The surface this binder covers on tRNA-specific adenosine deaminase spans a helix, neighbouring strands and nearby loops, mixing nonpolar side chains with polar and charged ones. The binder, an 80-residue helical miniprotein, meets it mainly through helices 2 and 4. Every verdict on binding here comes from a prediction, with structures and outcomes alike computed rather than measured.

Target sequence: MNKKSQRTRPNWDEYFMQILATVSTRATCDRGYSGSIIVRDKRILSTGYVGAPAGLPHCDEVGHEMHQVTNEDGSVSNHCIRTTHAEQNAIVNAAREGIAINGATVYCQMEPCYTCAKLIINAGIIRVVCNNLYHRAQRSREIFKMANVELVVLNDSEEQYSNK

Starting binder: NRLEDRFEAALDADDEDAQIRAAVRLMTESEESAQEALELLLRSSGSIVRKLFDIAVEHLEHFSDDPSIAERYRERGAQQ

In silico complex, binder last:
């Protein structure tokens, strides 16, 4: 019997990005998509979403706490310092639960910032999958390559479909 | 299983964050644990419960070579 698949199955990266969307609905910062999941052997080991540390006020309640940062090229930008990033939260939640994540893949919305990239490398992550390019990710791309962490960007089109 | 116990407790306490964390781990741990998560979700209500149910059914479809299992859960979910 030619049983057309009831539906076309997404590949595994597409599937885990769908789960990422569910995790992202719990984000407390509206500056971007802010979920992350950590997967190994097709099992989700940990999840995280952007938000203030546990027990502290969230951006949705009290607004952003903007802080000037001098970038590596000497320019100055403003960053919200109240929140912990989704990737950071996924890593520390695994640590809190006693779950080893070496050899895993991290799924996130945009290319990780440099701080997250350093943590991802030191966690033993070997692959990062994200939906969109991040304009400040050049340094992250460099250290992922040097550390042999594969970086996959599923949609390399315009940033303005990610956060704003 | 301790993860199943956490999920049930999260459902009883109406703790959505705990529900999401436990559900996505249960769904991907094994076919048996995915089915256990679905059985718990069928006994529960709320908007996040429906979303978790739909995702768990889709995940079971990915892991199982027998499409009738996921389809039977879809039918049971539609009867709610």
């Amino acid at each position: 019997m030619n049983k057309k698949s009831q539906r076309t199955r997404p590949n595994w990266d597409e599937y885990f990005m769908q789960i990422l969307a569910t995790v992202s609905t719990r984000a407390t910062c509206d500056r971007g998509y802010s979920g992350s999941i950590i997967v190994r052997d097709k099992r989700i080991l940990s999840t995280g979403y952007v938000g203030a540390p546990a027990g502290l006020p969230h951006c949705d309640e009290v607004g952003h706490e903007m802080h000037q940062v001098t970038n590596e090229d000497g320019s100055v930008s403003n960053h919200c310092i109240r929140t912990t990033h989704a990737e950071q939260n996924a890593i520390v939640n695994a640590a809190r639960e006693g779950i080893a994540i070496n050899g895993a893949t991290v799924y996130c919305q945009m290319e990780p910032c440099y701080t997250c990239a350093k943590l991802i490398i030191n966690a033993g992550i070997i692959r990062v999958v994200c939906n969109n390019l991040y304009h400040r990710a050049q340094r992250s791309r460099e250290i992922f390559k040097m550390a042999n962490v594969e970086l996959v960007v599923l949609n390399d089109s315009e940033e303005q479909y990610s956060n704003k | 299983n301790r993860l199943e116990d956490r999920f049930e407790a999260a459902l009883d306490a109406d703790d959505e964050d705990a529900q999401i964390r436990a559900a996505v781990r249960l769904m991907t741990e094994s076919e048996e644990s995915a089915q256990e998560a679905l059985e718990l979700l069928l006994r529960s209500s709320g908007s996040i419960v429906r979303k978790l149910f739909d995702i768990a059914v889709e995940h079971l479809e990915h892991f199982s070579d027998d499409p009738s299992i996921a389809e039977r859960y879809r039918e049971r979910g539609a009867q709610q």

Each step mutates the running best, which is initially the starting binder.

## Step 1: positions 17 and 52

Binder Asp17 forms a salt bridge with target Arg26 and a hydrogen bond with target Tyr49, while binder Leu52 has no consistent partner on the target. Do Asp17 to Tyr and Leu52 to Lys compromise recognition?

Yes, predicted recognition suffers badly, and the variant cannot be placed reliably. Losing the salt bridge or putting a charge into the binder's core could be responsible.

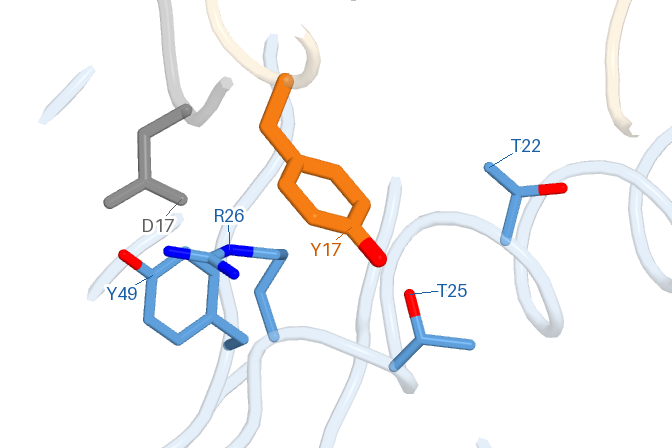
Asp17 to Tyr, overlaid on the earlier pose near target Arg26 and Tyr49, with the old side chain gray, the new one orange and target residues blue. These views use one predicted model apiece and draw its polar contacts as dashes; the description keeps to bonds found in a majority of the models.

## Step 2: positions 21 and 63

Binder Arg21 grazes target Thr47 and Asn93, and binder Phe63 rests on target Trp12. Is Arg21 to Asn with Phe63 to Val better, worse or a tie?

Better, by prediction, and both mutations are kept. Asn21 hydrogen-bonds to Thr47, while Val63 only brushes target Arg9 and Trp12. The new bond may help, but neither mutation is tested alone.

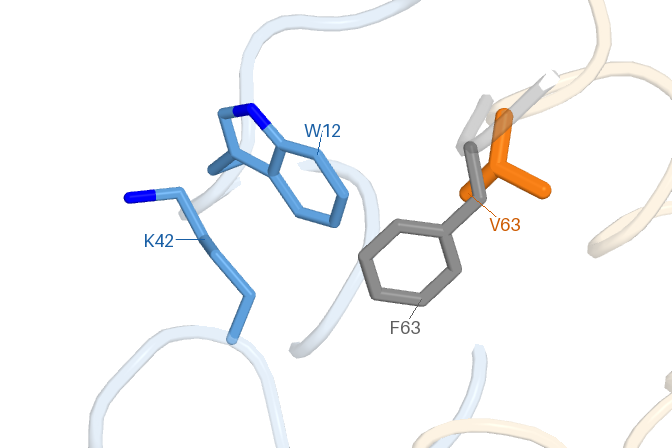
Phe63 to Val beside target Trp12 and Lys42.

## Step 3: position 62

On binder helix 4, His62 lies against target Pro10, Trp12 and Tyr15, with a backbone hydrogen bond to Arg9. Does the binder bind better with His62 to Arg?

Yes, far better in the prediction, and this becomes the running best. Arg62 still contacts both aromatic rings and hydrogen-bonds to the Pro10 backbone, while binder Ile55 gains target Ile19. These gains apparently outweigh the nearby positive charge of Arg9.

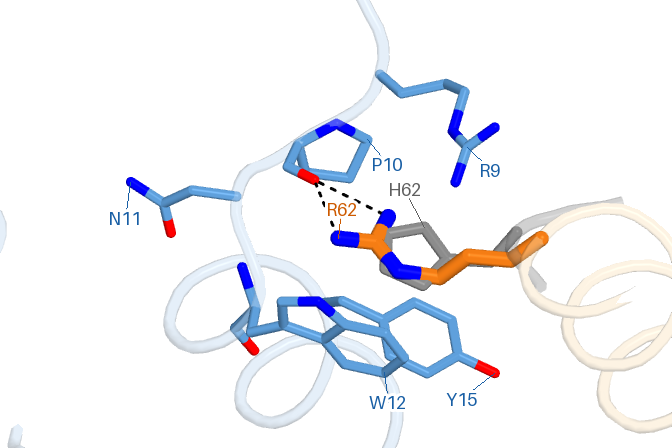
His62 to Arg among target Arg9, Pro10, Trp12 and Tyr15.

## Step 4: position 25

Arg25, on binder helix 2, lies along target Ile44 and Leu45, bonds to the Leu45 backbone and pairs with Glu97. Does Arg25 to Tyr retain, exceed or fall short of the running best's binding?

Predicted binding falls far short. Tyr25 keeps the packing and hydrogen-bonds to target Asn93 and the Thr47 backbone, but a neutral ring probably cannot make up for the salt bridge.

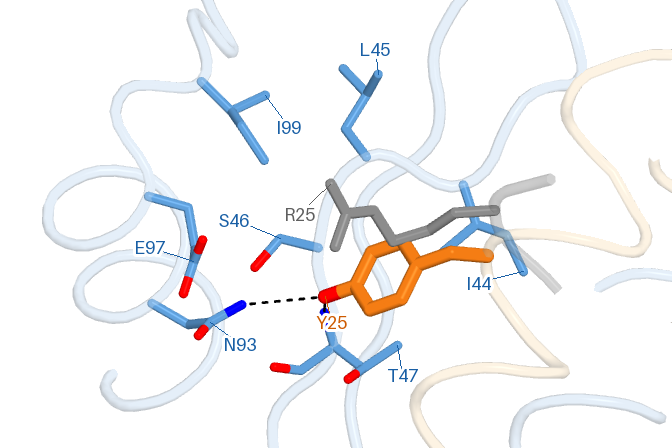
Arg25 to Tyr near target Ile44, Leu45, Thr47, Asn93 and Glu97.

## Step 5: position 20

Binder Ile20 sits against target Val23 and Arg26. Does Ile20 to Phe compromise recognition?

Yes, modelled recognition drops sharply. Phe20 keeps both partners and adds target Thr22, but binder Arg25 loses its salt bridge. The larger ring may nudge helix 2 out of place.

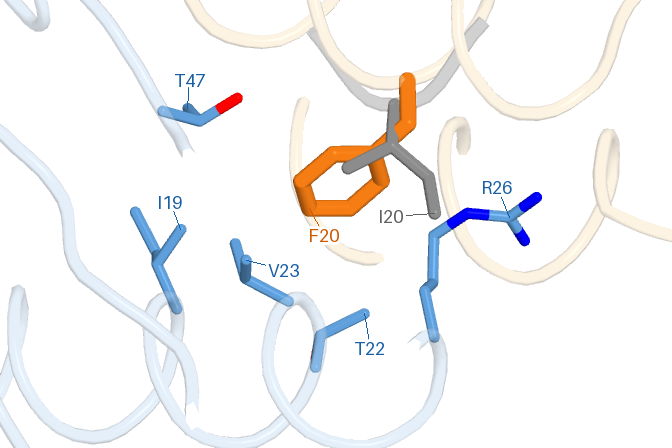
Ile20 to Phe against target Thr22, Val23 and Arg26.

## Step 6: positions 16 and 25

Binder Glu16 pairs with target Arg26, as binder Arg25 does with target Glu97. Would you call Glu16 to Leu with Arg25 to Gln better, worse or a tie?

Far worse, as computed. Leu16 has no lasting contact, Gln25 keeps only target Ile44, and the binder shifts. Removing two salt bridges together is the likely cost.

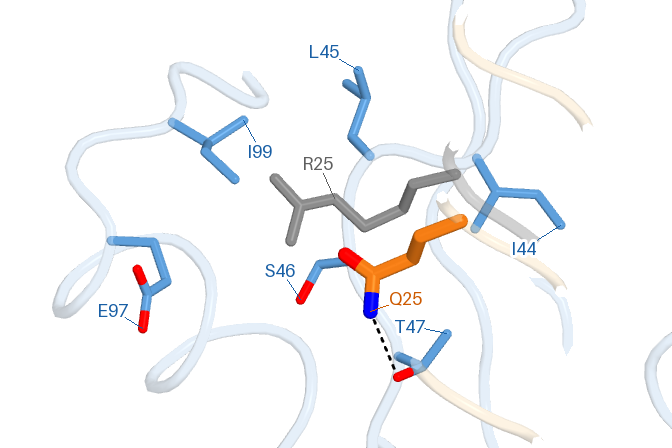
Arg25 to Gln near target Ile44, Leu45 and Glu97.

## Step 7: position 16

Binder Glu16 leans on target Arg26 as well as pairing with its charge. Does Glu16 to Asp improve binding?

No, predicted binding is about the same, so Glu16 stays. The shorter acid scarcely reaches Arg26, which suggests this particular salt bridge is dispensable.

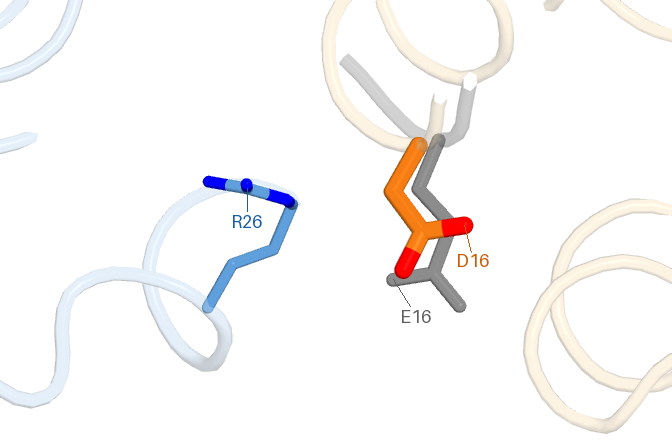
Glu16 to Asp beside target Arg26.

## Step 8: positions 55 and 63

Binder Ile55 presses on target Ile19 and Thr22, and binder Val63 skims target Trp12. With Ile55 to Val and Val63 to Gly, does binding hold, rise or fall?

It is predicted to fall steeply. Val55 loses Thr22, and Gly63 only grazes target Arg9. Reduced packing and glycine's tendency to loosen helices could both contribute.

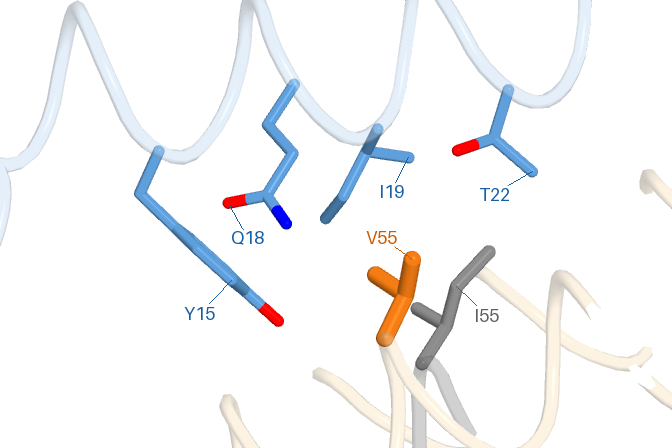
Ile55 to Val near target Ile19 and Thr22.

## Step 9: position 24

In the running best, binder Val24 touches target Ile44. Does Val24 to Leu compromise recognition?

No, predicted recognition improves, and the mutation is carried forward. Leu24 reaches target Ile19, Val23 and Ile44, while binder Ile20 gains target Tyr49. Leucine seems to fill the nonpolar space between the target's helix and strand.

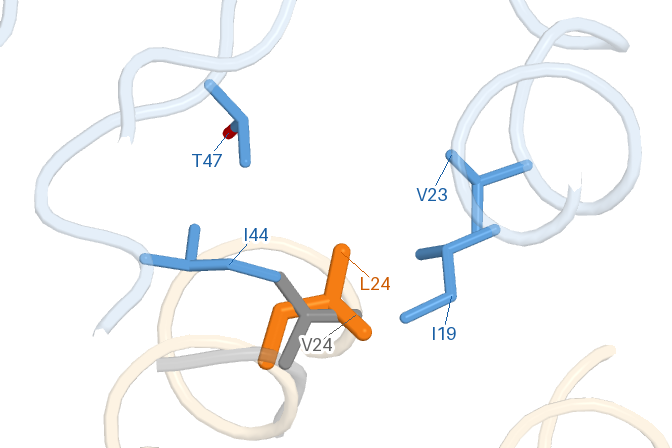
Val24 to Leu among target Ile19, Val23 and Ile44.

## Step 10: position 24 again

Binder Leu24 now spans target Ile19, Val23 and Ile44. Is Leu24 to Ile better, worse or a tie?

Far worse, by prediction. Ile24 trades Val23 for target Thr47, and binder Ile20 loses target Val23 and Tyr49. Shape probably matters: isoleucine matches leucine in size but, like valine, branches next to the backbone.

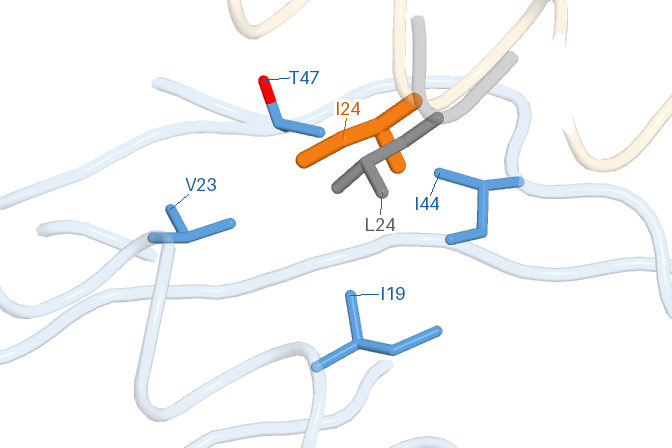
Leu24 to Ile among target Ile19, Val23, Ile44 and Thr47.

## Step 11: position 51

Binder Lys51 makes only glancing contact with target Thr22 and Thr25. Does the binder bind better with Lys51 to Leu?

No, computed binding is about the same, and Lys51 stays. Leu51 settles against target Thr22 and Arg26, but binder Asp17 loses its salt bridge, so gain and loss may cancel.

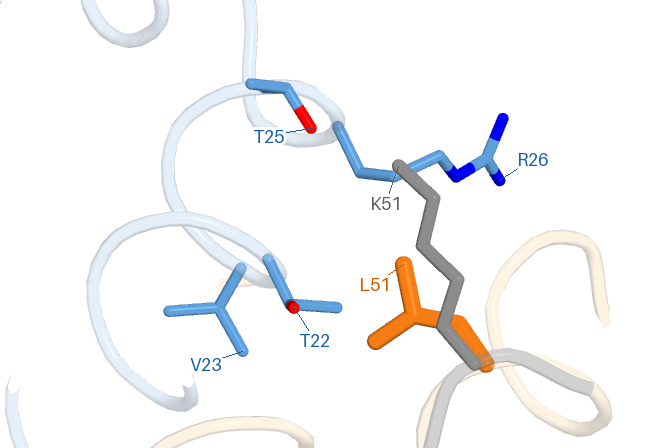
Lys51 to Leu near target Thr22, Thr25 and Arg26.

## Step 12: position 14

Asp14 sits in a binder loop without persistent target contact. Does Asp14 to Gly match, beat or trail the running best?

It matches it in predicted binding and is not adopted. Gly14 also makes no lasting contact, which likely explains the tie.

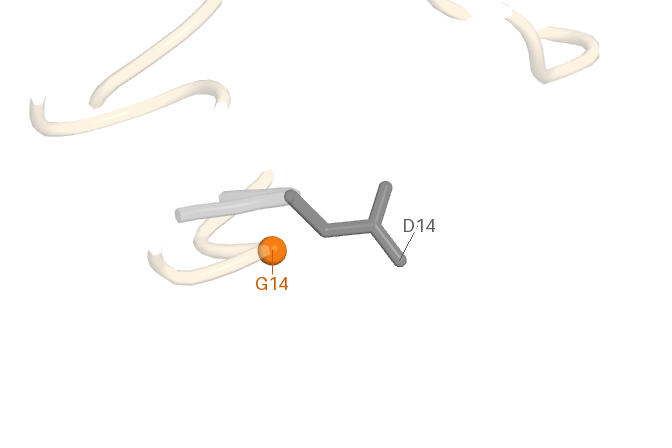
Asp14 to Gly, with no target residue close enough to draw.

## Step 13: positions 21 and 62

Binder Asn21 hydrogen-bonds to target Thr47, while binder Arg62 engages target Arg9, Pro10, Trp12 and Tyr15. Do Asn21 to Gln and Arg62 to Ile compromise recognition?

Yes, modelled recognition weakens. Gln21 still bonds to Thr47, whereas Ile62 keeps only the two aromatic partners. The lost bonds to the target loop are a plausible cause, though Gln21 may contribute.

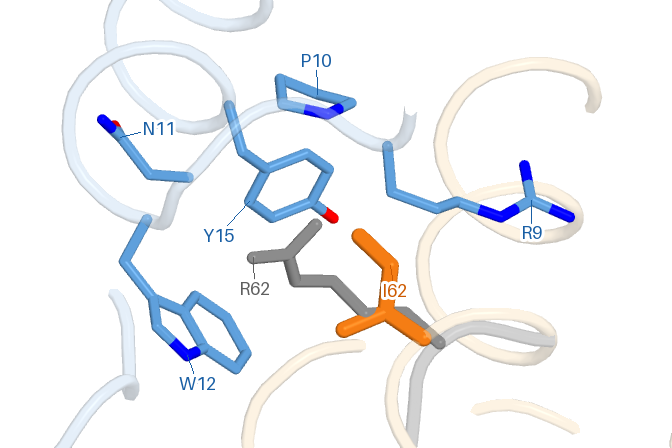
Arg62 to Ile near target Arg9, Pro10, Trp12 and Tyr15.

## Step 14: position 63

Binder Val63 just reaches target Trp12. Would you rate Val63 to Ile better, worse or a tie?

The prediction is a tie, so Val63 remains. Ile63 touches Trp12 just as lightly, and its extra carbon apparently adds little.

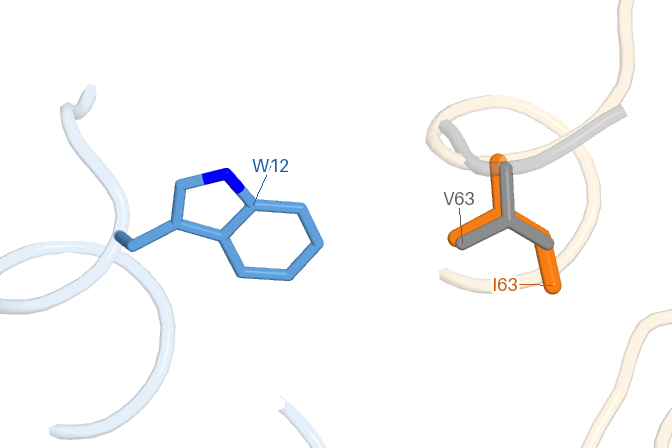
Val63 to Ile beside target Trp12.

## Step 15: positions 28 and 29

Binder Thr28 lies against target Arg43 and Ile44 and hydrogen-bonds to the Ile44 backbone, while binder Glu29 makes a backbone hydrogen bond with Arg43. Do Thr28 to Ile and Glu29 to Asp preserve, raise or lower binding?

They lower predicted binding greatly, leaving no dependable bound arrangement. Isoleucine lacks threonine's hydroxyl and aspartate suits helices less than glutamate, so either could be responsible.

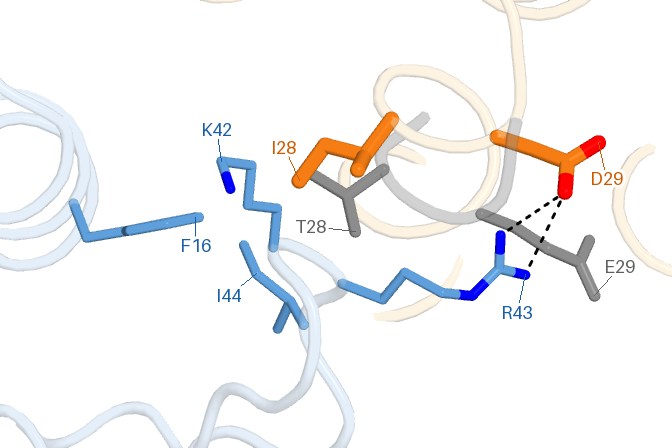
Thr28 to Ile and Glu29 to Asp near target Arg43 and Ile44.

## Step 16: positions 51 and 55

Binder Lys51 skims target Thr22 and Thr25, and binder Ile55 rests on target Ile19 and Thr22. Is binding better with Lys51 to Gln and Ile55 to Trp?

No, it is predicted to be far worse. Both new residues contact Thr22 and Trp55 keeps Ile19, but binder helix 2 loses contacts with target Tyr49 and Ile44. The bulky tryptophan may prop the interface open.

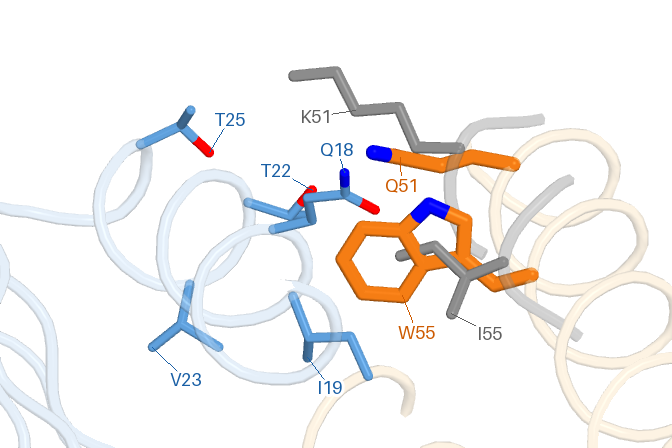
Ile55 to Trp and Lys51 to Gln near target Ile19, Thr22 and Thr25.

## Step 17: position 62

Binder Arg62 bonds to the target loop at Arg9 and Pro10 and lies across target Trp12 and Tyr15. Does Arg62 to Ser compromise recognition?

Yes, predicted recognition declines. Ser62 maintains none of these contacts, presumably because it is too short.

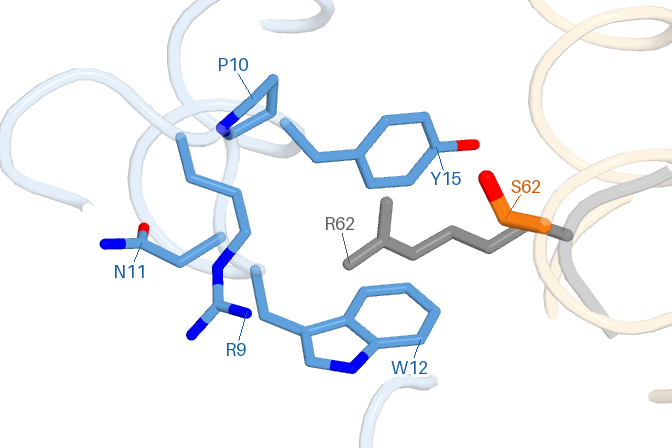
Arg62 to Ser near target Arg9, Pro10, Trp12 and Tyr15.

## Step 18: positions 20 and 59

Binder Ile20 touches target Val23, Arg26 and Tyr49, while binder His59 rests on and hydrogen-bonds to target Tyr15. Is Ile20 to Trp with His59 to Tyr better, worse or a tie?

Far worse, as modelled. Trp20 exchanges Val23 and Tyr49 for target Thr22. Tyr59 touches target Trp12 and Tyr15 but now bonds to the Lys42 backbone, and binder Arg6 loses its salt bridge to target Glu97. Crowding at position 20 would echo the phenylalanine result, though Tyr59 may share the blame.

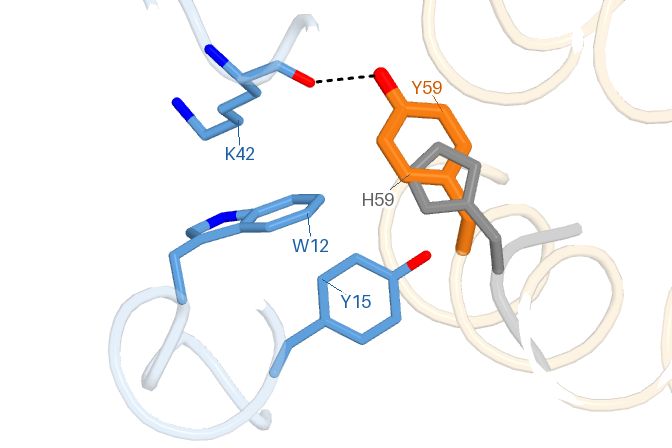
His59 to Tyr near target Trp12, Tyr15 and Lys42.

## What the target wants

The overall best comes from step 9 and carries Arg21 to Asn, Val24 to Leu, His62 to Arg and Phe63 to Val. It is predicted to bind far better than the start, with a confidently modelled interface.

Final binder: NRLEDRFEAALDADDEDAQINAALRLMTESEESAQEALELLLRSSGSIVRKLFDIAVEHLERVSDDPSIAERYRERGAQQ

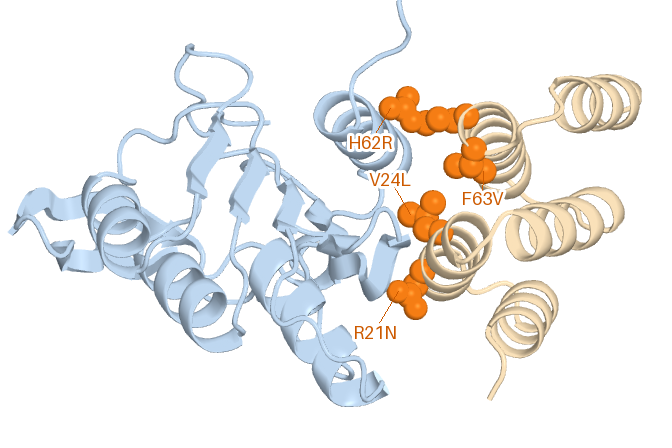
The final complex, with the target pale blue, the binder pale orange and side chains that differ from the start as orange spheres.

The predictions favor a closely fitted aliphatic centre, with binder Ile20, Leu24 and Ile55 covering target Ile19, Thr22, Val23 and Ile44. They also favor arginine at binder position 62, reaching target Pro10, Trp12 and Tyr15, and at 25, lying along the target strand near Glu97, although that salt bridge is not always present.

Around these, the best design pairs binder Asp17 with target Arg26, and hydrogen-bonds binder Asn21, Thr28 and His59 to target Thr47, Ile44 and Tyr15, respectively. These four are mutated only alongside other positions, so their individual worth is less certain.

Binder positions 14, 16, 51 and 63 tolerate the single mutations tried. The predictions argue against aromatic rings at 20, branching next to the backbone at 24, and giving up the arginine at 25 or 62. More tentatively, they discourage shrinking or enlarging Ile55.